Variants of a minibinder against the amidase AmpD

The target is the bacterial 1,6-anhydro-N-acetylmuramyl-L-alanine amidase AmpD.

Target sequence: MSLSGGGWLPEARKLPSPNCDRRPPDTTIDLLVIHNISLPPGEFGGPWIDDLFLNRLDPAIDPYFREVAVLRVSAHLLIRRDGELIQYVDLNHRAWHAGASSYAGRRACNDFSIGVELEGTDEAPYTERQYCGLVHVTRTLQRLFPAITAERIVGHSDIAPGRKTDPGLAFDWTGFRRRLAT

Starting binder sequence: MSRRERRRARLKPLKRKTYARLSRTLVDIQAEILKAAGRSPILDQKLDSLSNQIDSAMYEEIEKIE

Modelled complex:
């Protein structure tokens, strides 16, 4: 099944990233991975997440940016603290978000997953607008990709245990899953 | 479909299977590097970034077959 509109959500602000490619042939998209991101670490609101994913992050702005400005990474979607939804990668294309990963015996999760970043940290509570936005977009993704069942909505920490910690203990999985079920 | 098109239809899936296997090998190499280095979140991010670029380059070459 192809997505109407070429894999771009109408409700998202669209900022196409070059950090993507085609998925392997005959791939069923059947995993949703929830991440967090903040740039500089622990700080919200700036343009720097967009700049990172678009390969335009200025390393002179912050010492941390010197380390990460050279990265070629992306996610499909970002939900900012106020609930704003941004899309960087066509949902049918592979975004570069998971890294070394495995889920249910299958490695290389970028190949078959959608990556959603929440602007946040492992420790700071996510906002009500972020939870509302995440529930809404998750339902949309499940309609477009019915193989993304409830059991296939996971954190980066679940596909890369010991290596990644996001979305962290601050993420209310119980509340999120309860909202999805209603 | 031409003889060239039929050859390309067979070759692409075989190369993609090979590259998928090699891509998974890159993941194993990353894991070994990180074990040897100990905890290093920045090194982890850099290795993920390099791995993505290698994958992308491999798949771009496959697409040029068509």
């Amino acid at each position: 099944m192809s997505l109407s509109g070429g894999g771009w959500l109408p409700e998202a602000r669209k900022l196409p990233s070059p950090n993507c490619d085609r998925r392997p042939p005959d791939t069923t998209i059947d995993l949703l991975v929830i991440h967090n991101i903040s740039l500089p670490p622990g700080e919200f609101g700036g343009p720097w997440i967009d700049d990172l994913f678009l390969n335009r992050l200025d390393p002179a702005i912050d010492p941390y940016f010197r380390e990460v400005a050279v990265l070629r990474v992306s996610a499909h979607l970002l939900i900012r603290r106020d609930g704003e939804l941004i899309q960087y990668v066509d949902l049918n294309h592979r975004a570069w978000h998971a890294g070394a990963s495995s889920y249910a015996g299958r490695r290389a999760c970028n190949d078959f997953s959608i990556g959603v970043e929440l602007e946040g940290t492992d420790e700071a509570p996510y906002t009500e607008r972020q939870y509302c936005g995440l529930v809404h977009v998750t339902r949309t993704l499940q309609r477009l990709f019915p193989a993304i069942t409830a059991e296939r909505i996971v954190g980066h920490s679940d596909i890369a245990p010991g290596r990644k910690t996001d979305p962290g203990l601050a993420f209310d999985w119980t509340g999120f899953r309860r909202r999805l079920a209603t | 479909m031409s003889r060239r098109e039929r050859r390309r239809a067979r070759l692409k899936p075989l190369k993609r299977k090979t590259y998928a296997r090699l891509s998974r090998t890159l993941v194993d190499i990353q894991a070994e590097i990180l074990k040897a280095a100990g905890r290093s979140p920045i090194l982890d991010q850099k290795l993920d970034s390099l791995s993505n670029q290698i994958d992308s380059a491999m798949y771009e070459e496959i697409e040029k077959i068509e």

All structures here are computed, and every effect on binding is a prediction rather than a measurement.

Variant 1 mutates the binder's arginine 24 to alanine and serine 51 to tyrosine. Arg24 lies against the target's like-charged Arg107, while Ser51 has no steady partner. The pair is predicted to make the binder superior to the starting design, and both mutations are kept. Ala24 and Tyr51 only graze the target's Arg107 and Ala108, respectively. Relief of charge repulsion may contribute, but this variant does not separate the two mutations.

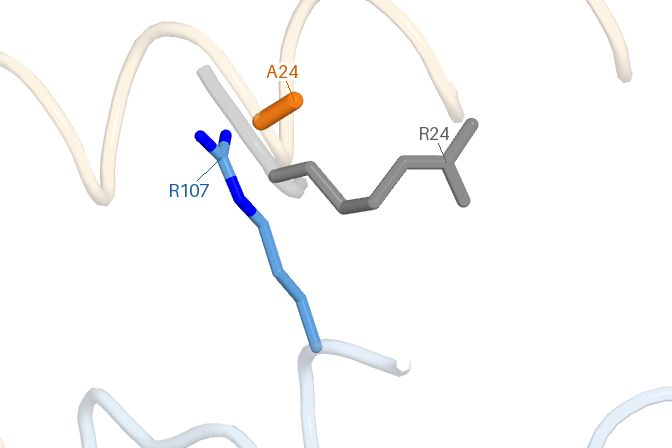
Arginine 24 to alanine beside the target's Arg107, with the old side chain gray, the new one orange and the target's residues blue. Dashes in these pictures mark polar contacts in a single prediction; only those that persist from model to model count as bonds in the text.

Variant 2 changes valine 27 to phenylalanine and serine 49 to tryptophan. Val27 rests on the target's Ala100, and Ser49 touches its Leu71 and hydrogen-bonds to its Arg72 backbone. Predicted binding deteriorates sharply, and the variant is dropped. The binder cannot be placed reliably, so its contacts are unknown, though tryptophan may be too large for a site so near the target's backbone.

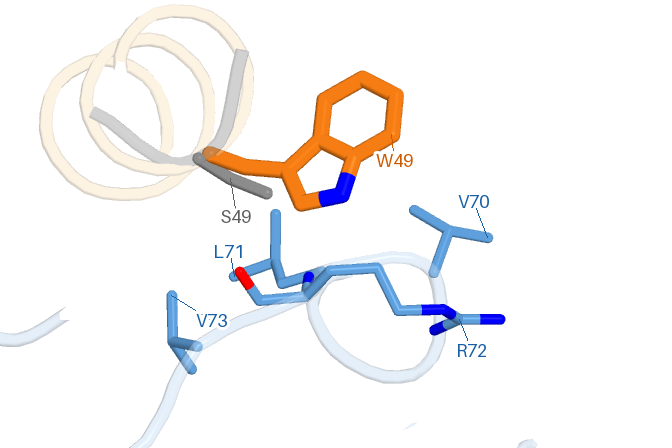
Serine 49 to tryptophan, with the target's Val70, Leu71, Arg72 and Val73.

Variant 3 changes asparagine 52 to serine. Asn52 sits against the target's Trp96 and hydrogen-bonds to its Asn110. Relative to the best design so far, the modelled interaction is neither clearly stronger nor weaker, and Asn52 stays. Serine keeps the Trp96 contact without the hydrogen bond. New interactions may compensate: the binder's Lys12 and Arg16 pair with the target's Asp26, and the binder's Tyr19 hydrogen-bonds to the target's Arg94.

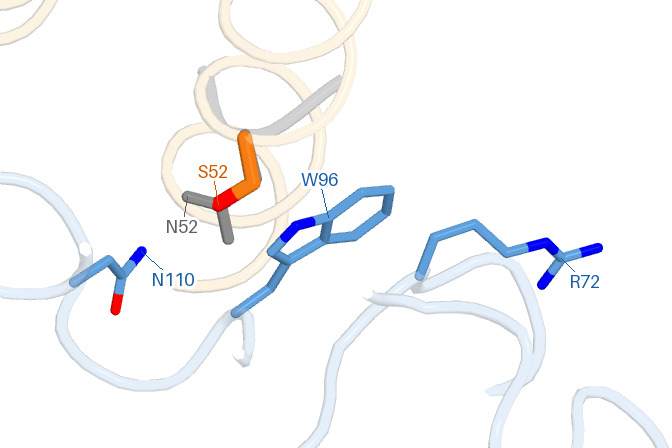
Asparagine 52 to serine, with the target's Arg72, Trp96 and Asn110.

Variant 4 changes aspartate 48 to proline. On the target, Asp48 touches Gly99, hydrogen-bonds to the Ala100 backbone and forms salt bridges with Arg163 and Lys164. The mutation leaves computed affinity severely compromised and is discarded. No dependable model of the complex emerges. Proline removes the carboxylate and may also distort the binder's second helix.

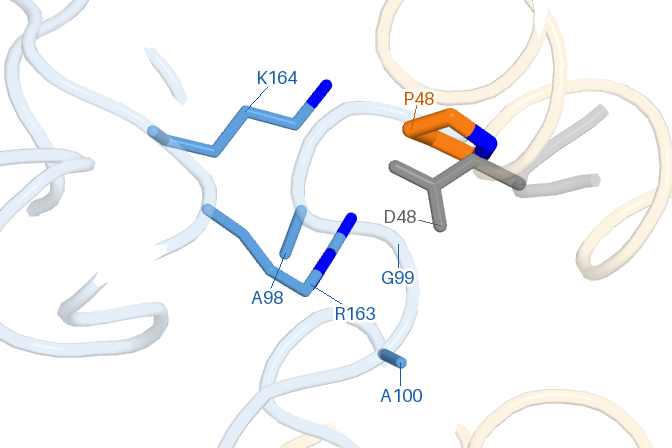
Aspartate 48 to proline, laid onto the earlier design's pose, with the target's Gly99, Ala100, Arg163 and Lys164.

Variant 5 changes serine 56 to arginine. Ser56 hydrogen-bonds to the target's Asp21 and lies against its Trp96. The resulting binder is expected to be inferior to the best design so far and is not kept. Its placement is uncertain, but arginine's length may outweigh any attraction to Asp21.

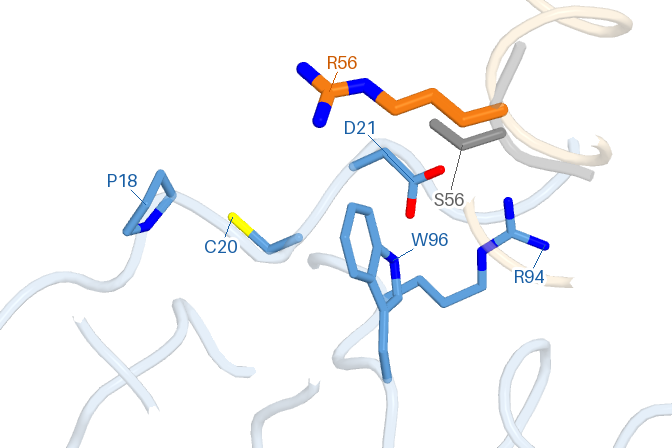
Serine 56 to arginine, with the target's Asp21, Arg94 and Trp96.

Variant 6 changes serine 49 to tyrosine and glutamine 53 to glutamate. Both original residues meet the target's Arg72, and Ser49 also touches its Leu71. Modelled binding falls steeply, and neither mutation is kept. The bound arrangement is unresolved. Crowding by a ring at position 49 is again plausible, although the glutamate may share responsibility.

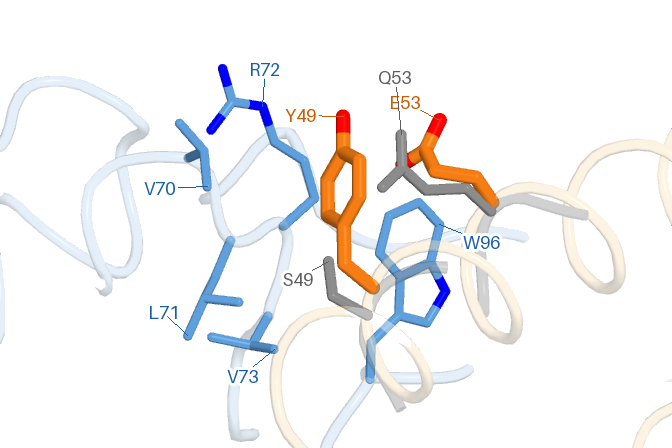
Serine 49 to tyrosine and glutamine 53 to glutamate, laid onto the earlier design's pose, with the target's Leu71, Arg72 and Trp96.

Variant 7 changes aspartate 55 to methionine. Asp55 forms a salt bridge with the target's Arg94 and also sits near its Asp111. Relative to the best design so far, the predicted interaction is stronger, and Met55 is carried forward. Methionine only brushes Arg94, while the binder's Lys12 gains a salt bridge to the target's Asp26. Repulsion between the two aspartates probably cost more than the bridge to Arg94 supplied.

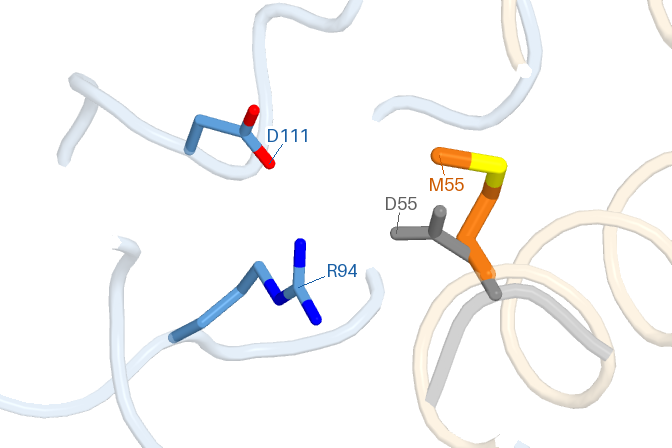
Aspartate 55 to methionine, with the target's Arg94 and Asp111.

Variant 8 changes tyrosine 19 to phenylalanine and valine 27 to phenylalanine, both in the first helix. On the target, Tyr19 hydrogen-bonds to Arg94 and Asp111 and leans on the latter, while Val27 touches Ala100. Computed affinity is roughly conserved, and the pair is not adopted. Phe19 has no steady contact, but Phe27 spans the target's Ala100, Ser101 and Arg107, and the binder's Leu34 reaches the target's Arg163. A loss and a gain may cancel. The tolerance of Phe27 also points to Trp49 as the likelier problem in variant 2.

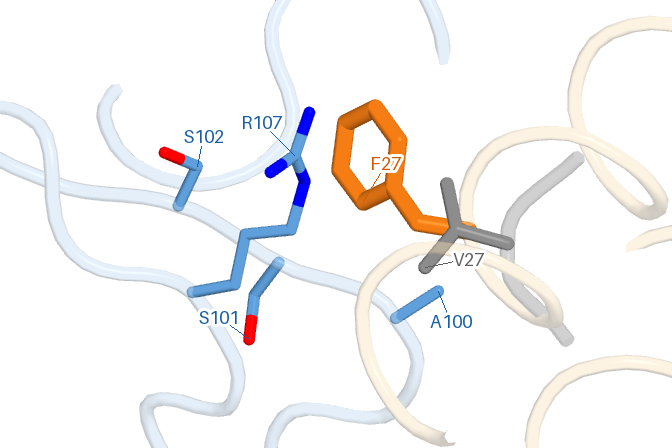
Valine 27 to phenylalanine, with the target's Ala100, Ser101, Ser102 and Arg107.

Variant 9 changes lysine 46 to arginine and aspartate 48 to histidine. On the target, Lys46 pairs with Glu67 and touches Leu71, while Asp48 engages Gly99, Ala100, Arg163 and Lys164. The variant is predicted to be a far poorer binder than the best design so far and is dropped. It has no trustworthy placement. Because arginine preserves the charge at position 46, the missing carboxylate at 48 is the likelier cause.

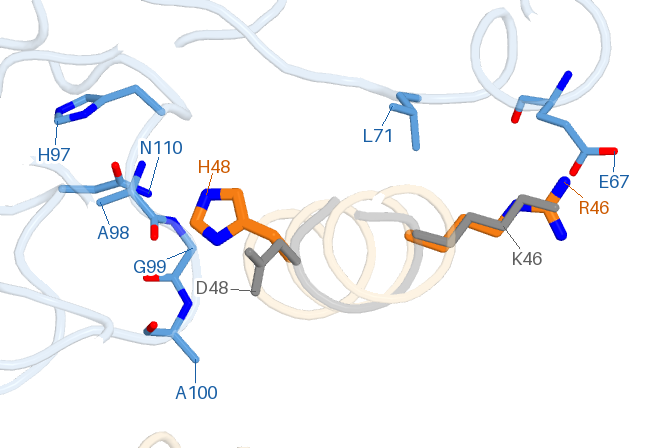
Lysine 46 to arginine and aspartate 48 to histidine, laid onto the earlier design's pose, with the target's Glu67, Leu71, Gly99 and Ala100.

Variant 10 changes tyrosine 19 to histidine and serine 49 to glutamine. Tyr19 bonds to the target's Arg94 and Asp111, and Ser49 meets its Leu71 and Arg72 backbone. Predicted binding deteriorates greatly, and both mutations are discarded. Gln49 keeps serine's contacts and also presses on Arg72, which loses its contact with the binder's Gln53, while His19 finds no steady partner. Crowding at 49 and lost bonds at 19 could both contribute.

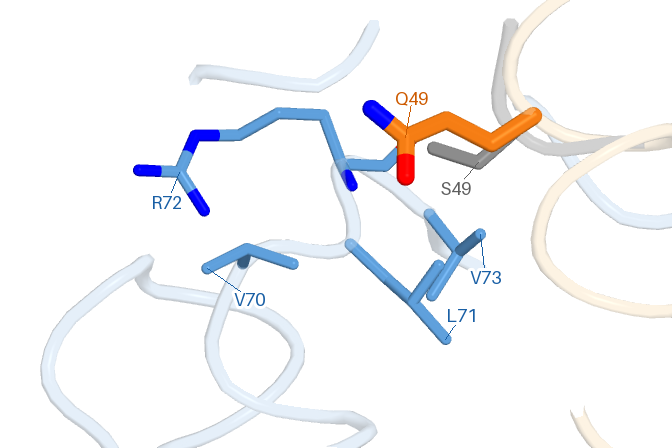
Serine 49 to glutamine, with the target's Val70, Leu71, Arg72 and Val73.

Variant 11 changes tyrosine 19 to leucine, isolating the residue that bonds to the target's Arg94 and Asp111. The modelled interaction is weaker than in the best design so far, so Tyr19 stays. Leu19 makes no lasting contact, and the binder's Lys12 and Tyr59 part from the target's Asp26 and Pro25, respectively. Every replacement tried here loses the hydrogen bonds, suggesting that tyrosine's reach and hydroxyl both matter.

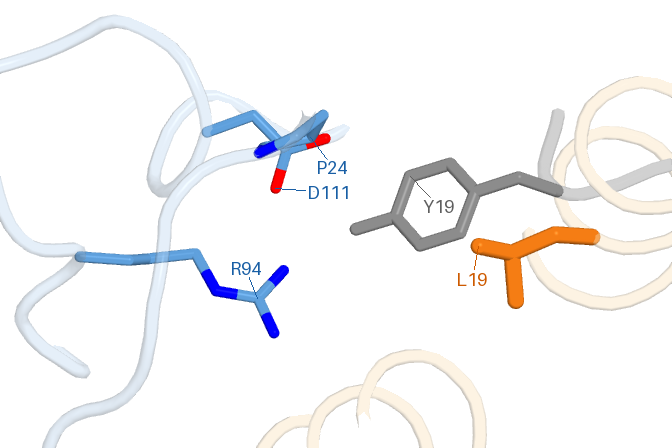
Tyrosine 19 to leucine, with the target's Pro24, Arg94 and Asp111.

Variant 12 changes serine 56 to glutamate, where serine hydrogen-bonds to the target's Asp21. The mutation gives a heavily compromised predicted affinity and is not kept. Glu56 lies against the target's Trp96 and Asp21, bringing like charges together. Since arginine also fares poorly, the site probably prefers a small side chain, with repulsion adding to glutamate's penalty.

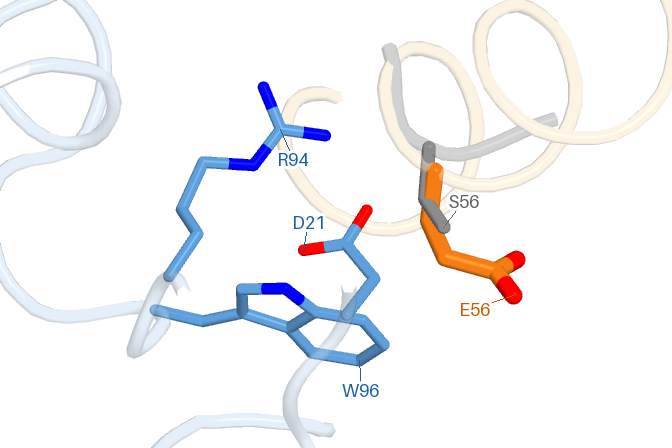
Serine 56 to glutamate, with the target's Asp21, Arg94 and Trp96.

Variant 13 changes isoleucine 42 to tyrosine and glutamate 63 to phenylalanine. Ile42 nestles against the target's Tyr64 and Glu67, and Glu63 skims its Pro25. In expected binding the variant is inferior to the best design so far, and it is dropped. Tyr42 keeps Glu67 but loses Tyr64, while Phe63 settles on Pro25. The lost packing may be responsible, though neither mutation is tested alone.

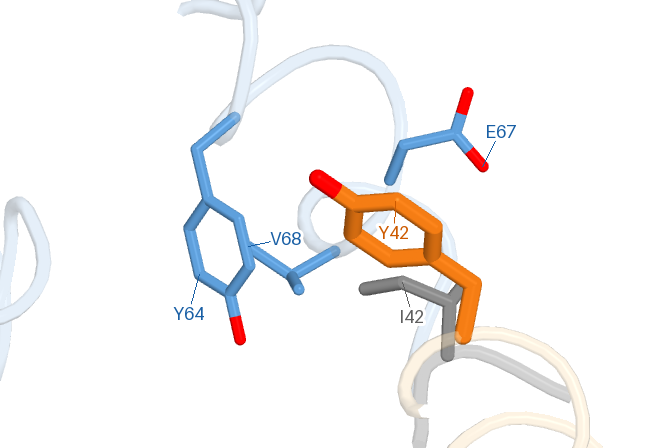
Isoleucine 42 to tyrosine, with the target's Tyr64, Glu67 and Val68.

Variant 14 changes arginine 39 to phenylalanine in the loop between the binder's helices, where Arg39 has no steady contact with the target. Predicted binding improves greatly, and Phe39 is carried forward. The ring lies against the target's Arg163, as the binder's Asp44 now does too. Aromatic rings pack well against arginine, and removing a positive charge near this basic patch may also help.

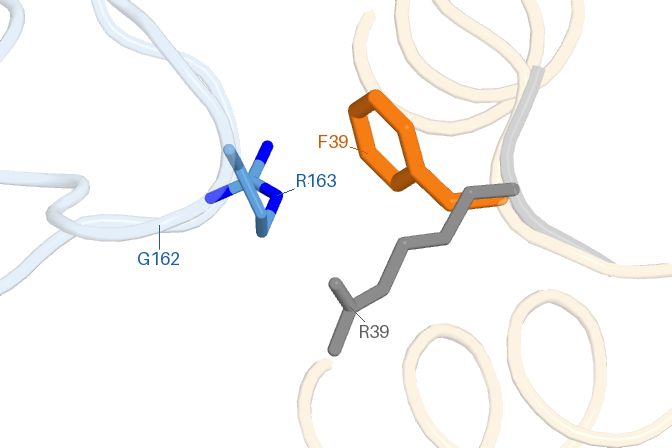
Arginine 39 to phenylalanine, with the target's Gly162 and Arg163.

Variant 15 changes phenylalanine 39 to valine and isoleucine 42 to proline. Phe39 covers the target's Arg163, and Ile42 its Tyr64 and Glu67. Relative to the best design so far, the computed interaction is much weaker, and the pair is discarded. Val39 loses Arg163, Pro42 scarcely reaches Glu67, and the binder's Lys46 releases the target's Glu67 and Leu71. Lost packing at both sites, perhaps with a disturbed start to the second helix, is the likely cause.

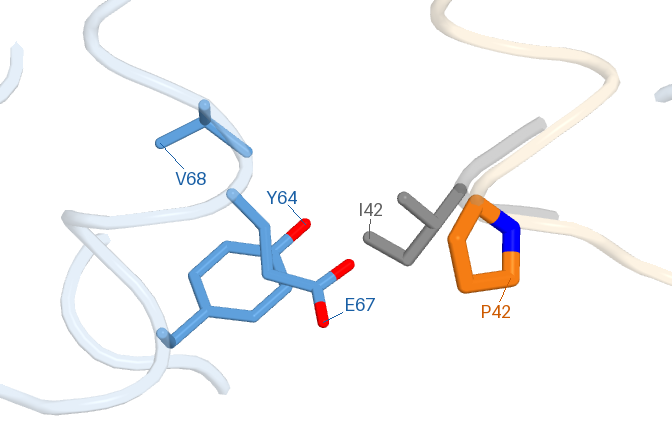
Isoleucine 42 to proline, with the target's Tyr64, Glu67 and Val68.

Variant 16 changes alanine 24 to arginine, the starting residue. Ala24 by now rests against the target's Arg107. The reversal compromises modelled affinity, and alanine stays. Arg24 still touches Arg107, so the contacts alone do not explain the loss, but unfavorable proximity of two positive charges would fit both this result and variant 1.

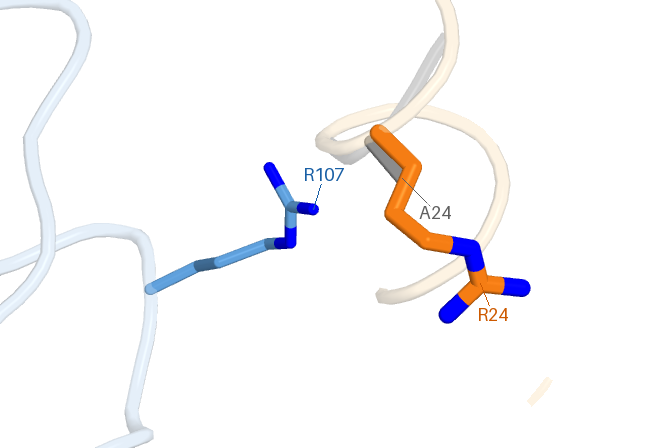
Alanine 24 to arginine, with the target's Arg107.

Variant 17 changes serine 23 to aspartate and asparagine 52 to serine. On the target, Ser23 grazes Arg107 and Ala108, while Asn52 touches Trp96 and bonds to Asn110. The pair is predicted to make the binder superior to the best design so far, and both mutations are kept. Asp23 forms a salt bridge with Arg107, which no longer packs against the binder's Ala24, and Ser52 here retains both of asparagine's contacts. Serine 52 alone was neutral in an earlier background, so the salt bridge is the likelier source of the gain.

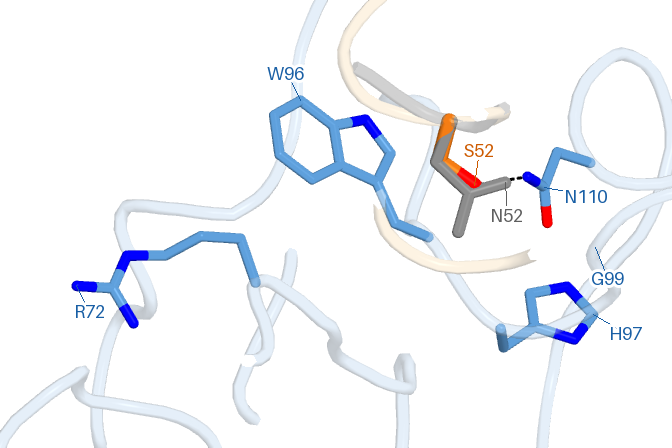
Asparagine 52 to serine, with the target's Trp96, His97, Gly99 and Asn110.

Variant 17 is the best design overall. It carries Asp23, Ala24, Phe39, Tyr51, Ser52 and Met55, has a confidently modelled interface, and is predicted to bind far better than the start.

Final binder sequence: MSRRERRRARLKPLKRKTYARLDATLVDIQAEILKAAGFSPILDQKLDSLYSQIMSAMYEEIEKIE

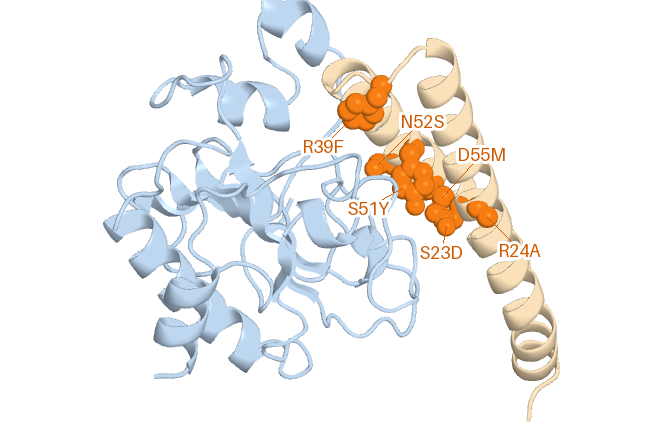
The whole final complex, with the target pale blue, the binder pale orange and side chains that differ from the start as orange spheres.

The predictions favor an interface carried mainly by the binder's second helix. Its acidic Asp44 and Asp48 meet the target's Arg163 and Lys164, supported by an aromatic ring at loop position 39. The binder's Ile42, Gln45 and Lys46 supply packing, a hydrogen bond and a salt bridge around the target's Tyr64 and Glu67. Serine suits binder positions 49 and 56, and either serine or asparagine suits 52. In the first helix, the predictions favor tyrosine at 19 facing the target's Arg94 and Asp111, a hydrophobic residue at 27, and alanine at 24, probably helped by an acid at 23, beside the target's Arg107. They disfavor larger side chains at 49 and 56, replacement of Asp48 or Ile42, proline in the second helix, and like charges near the target's Asp21, Arg107 and Asp111.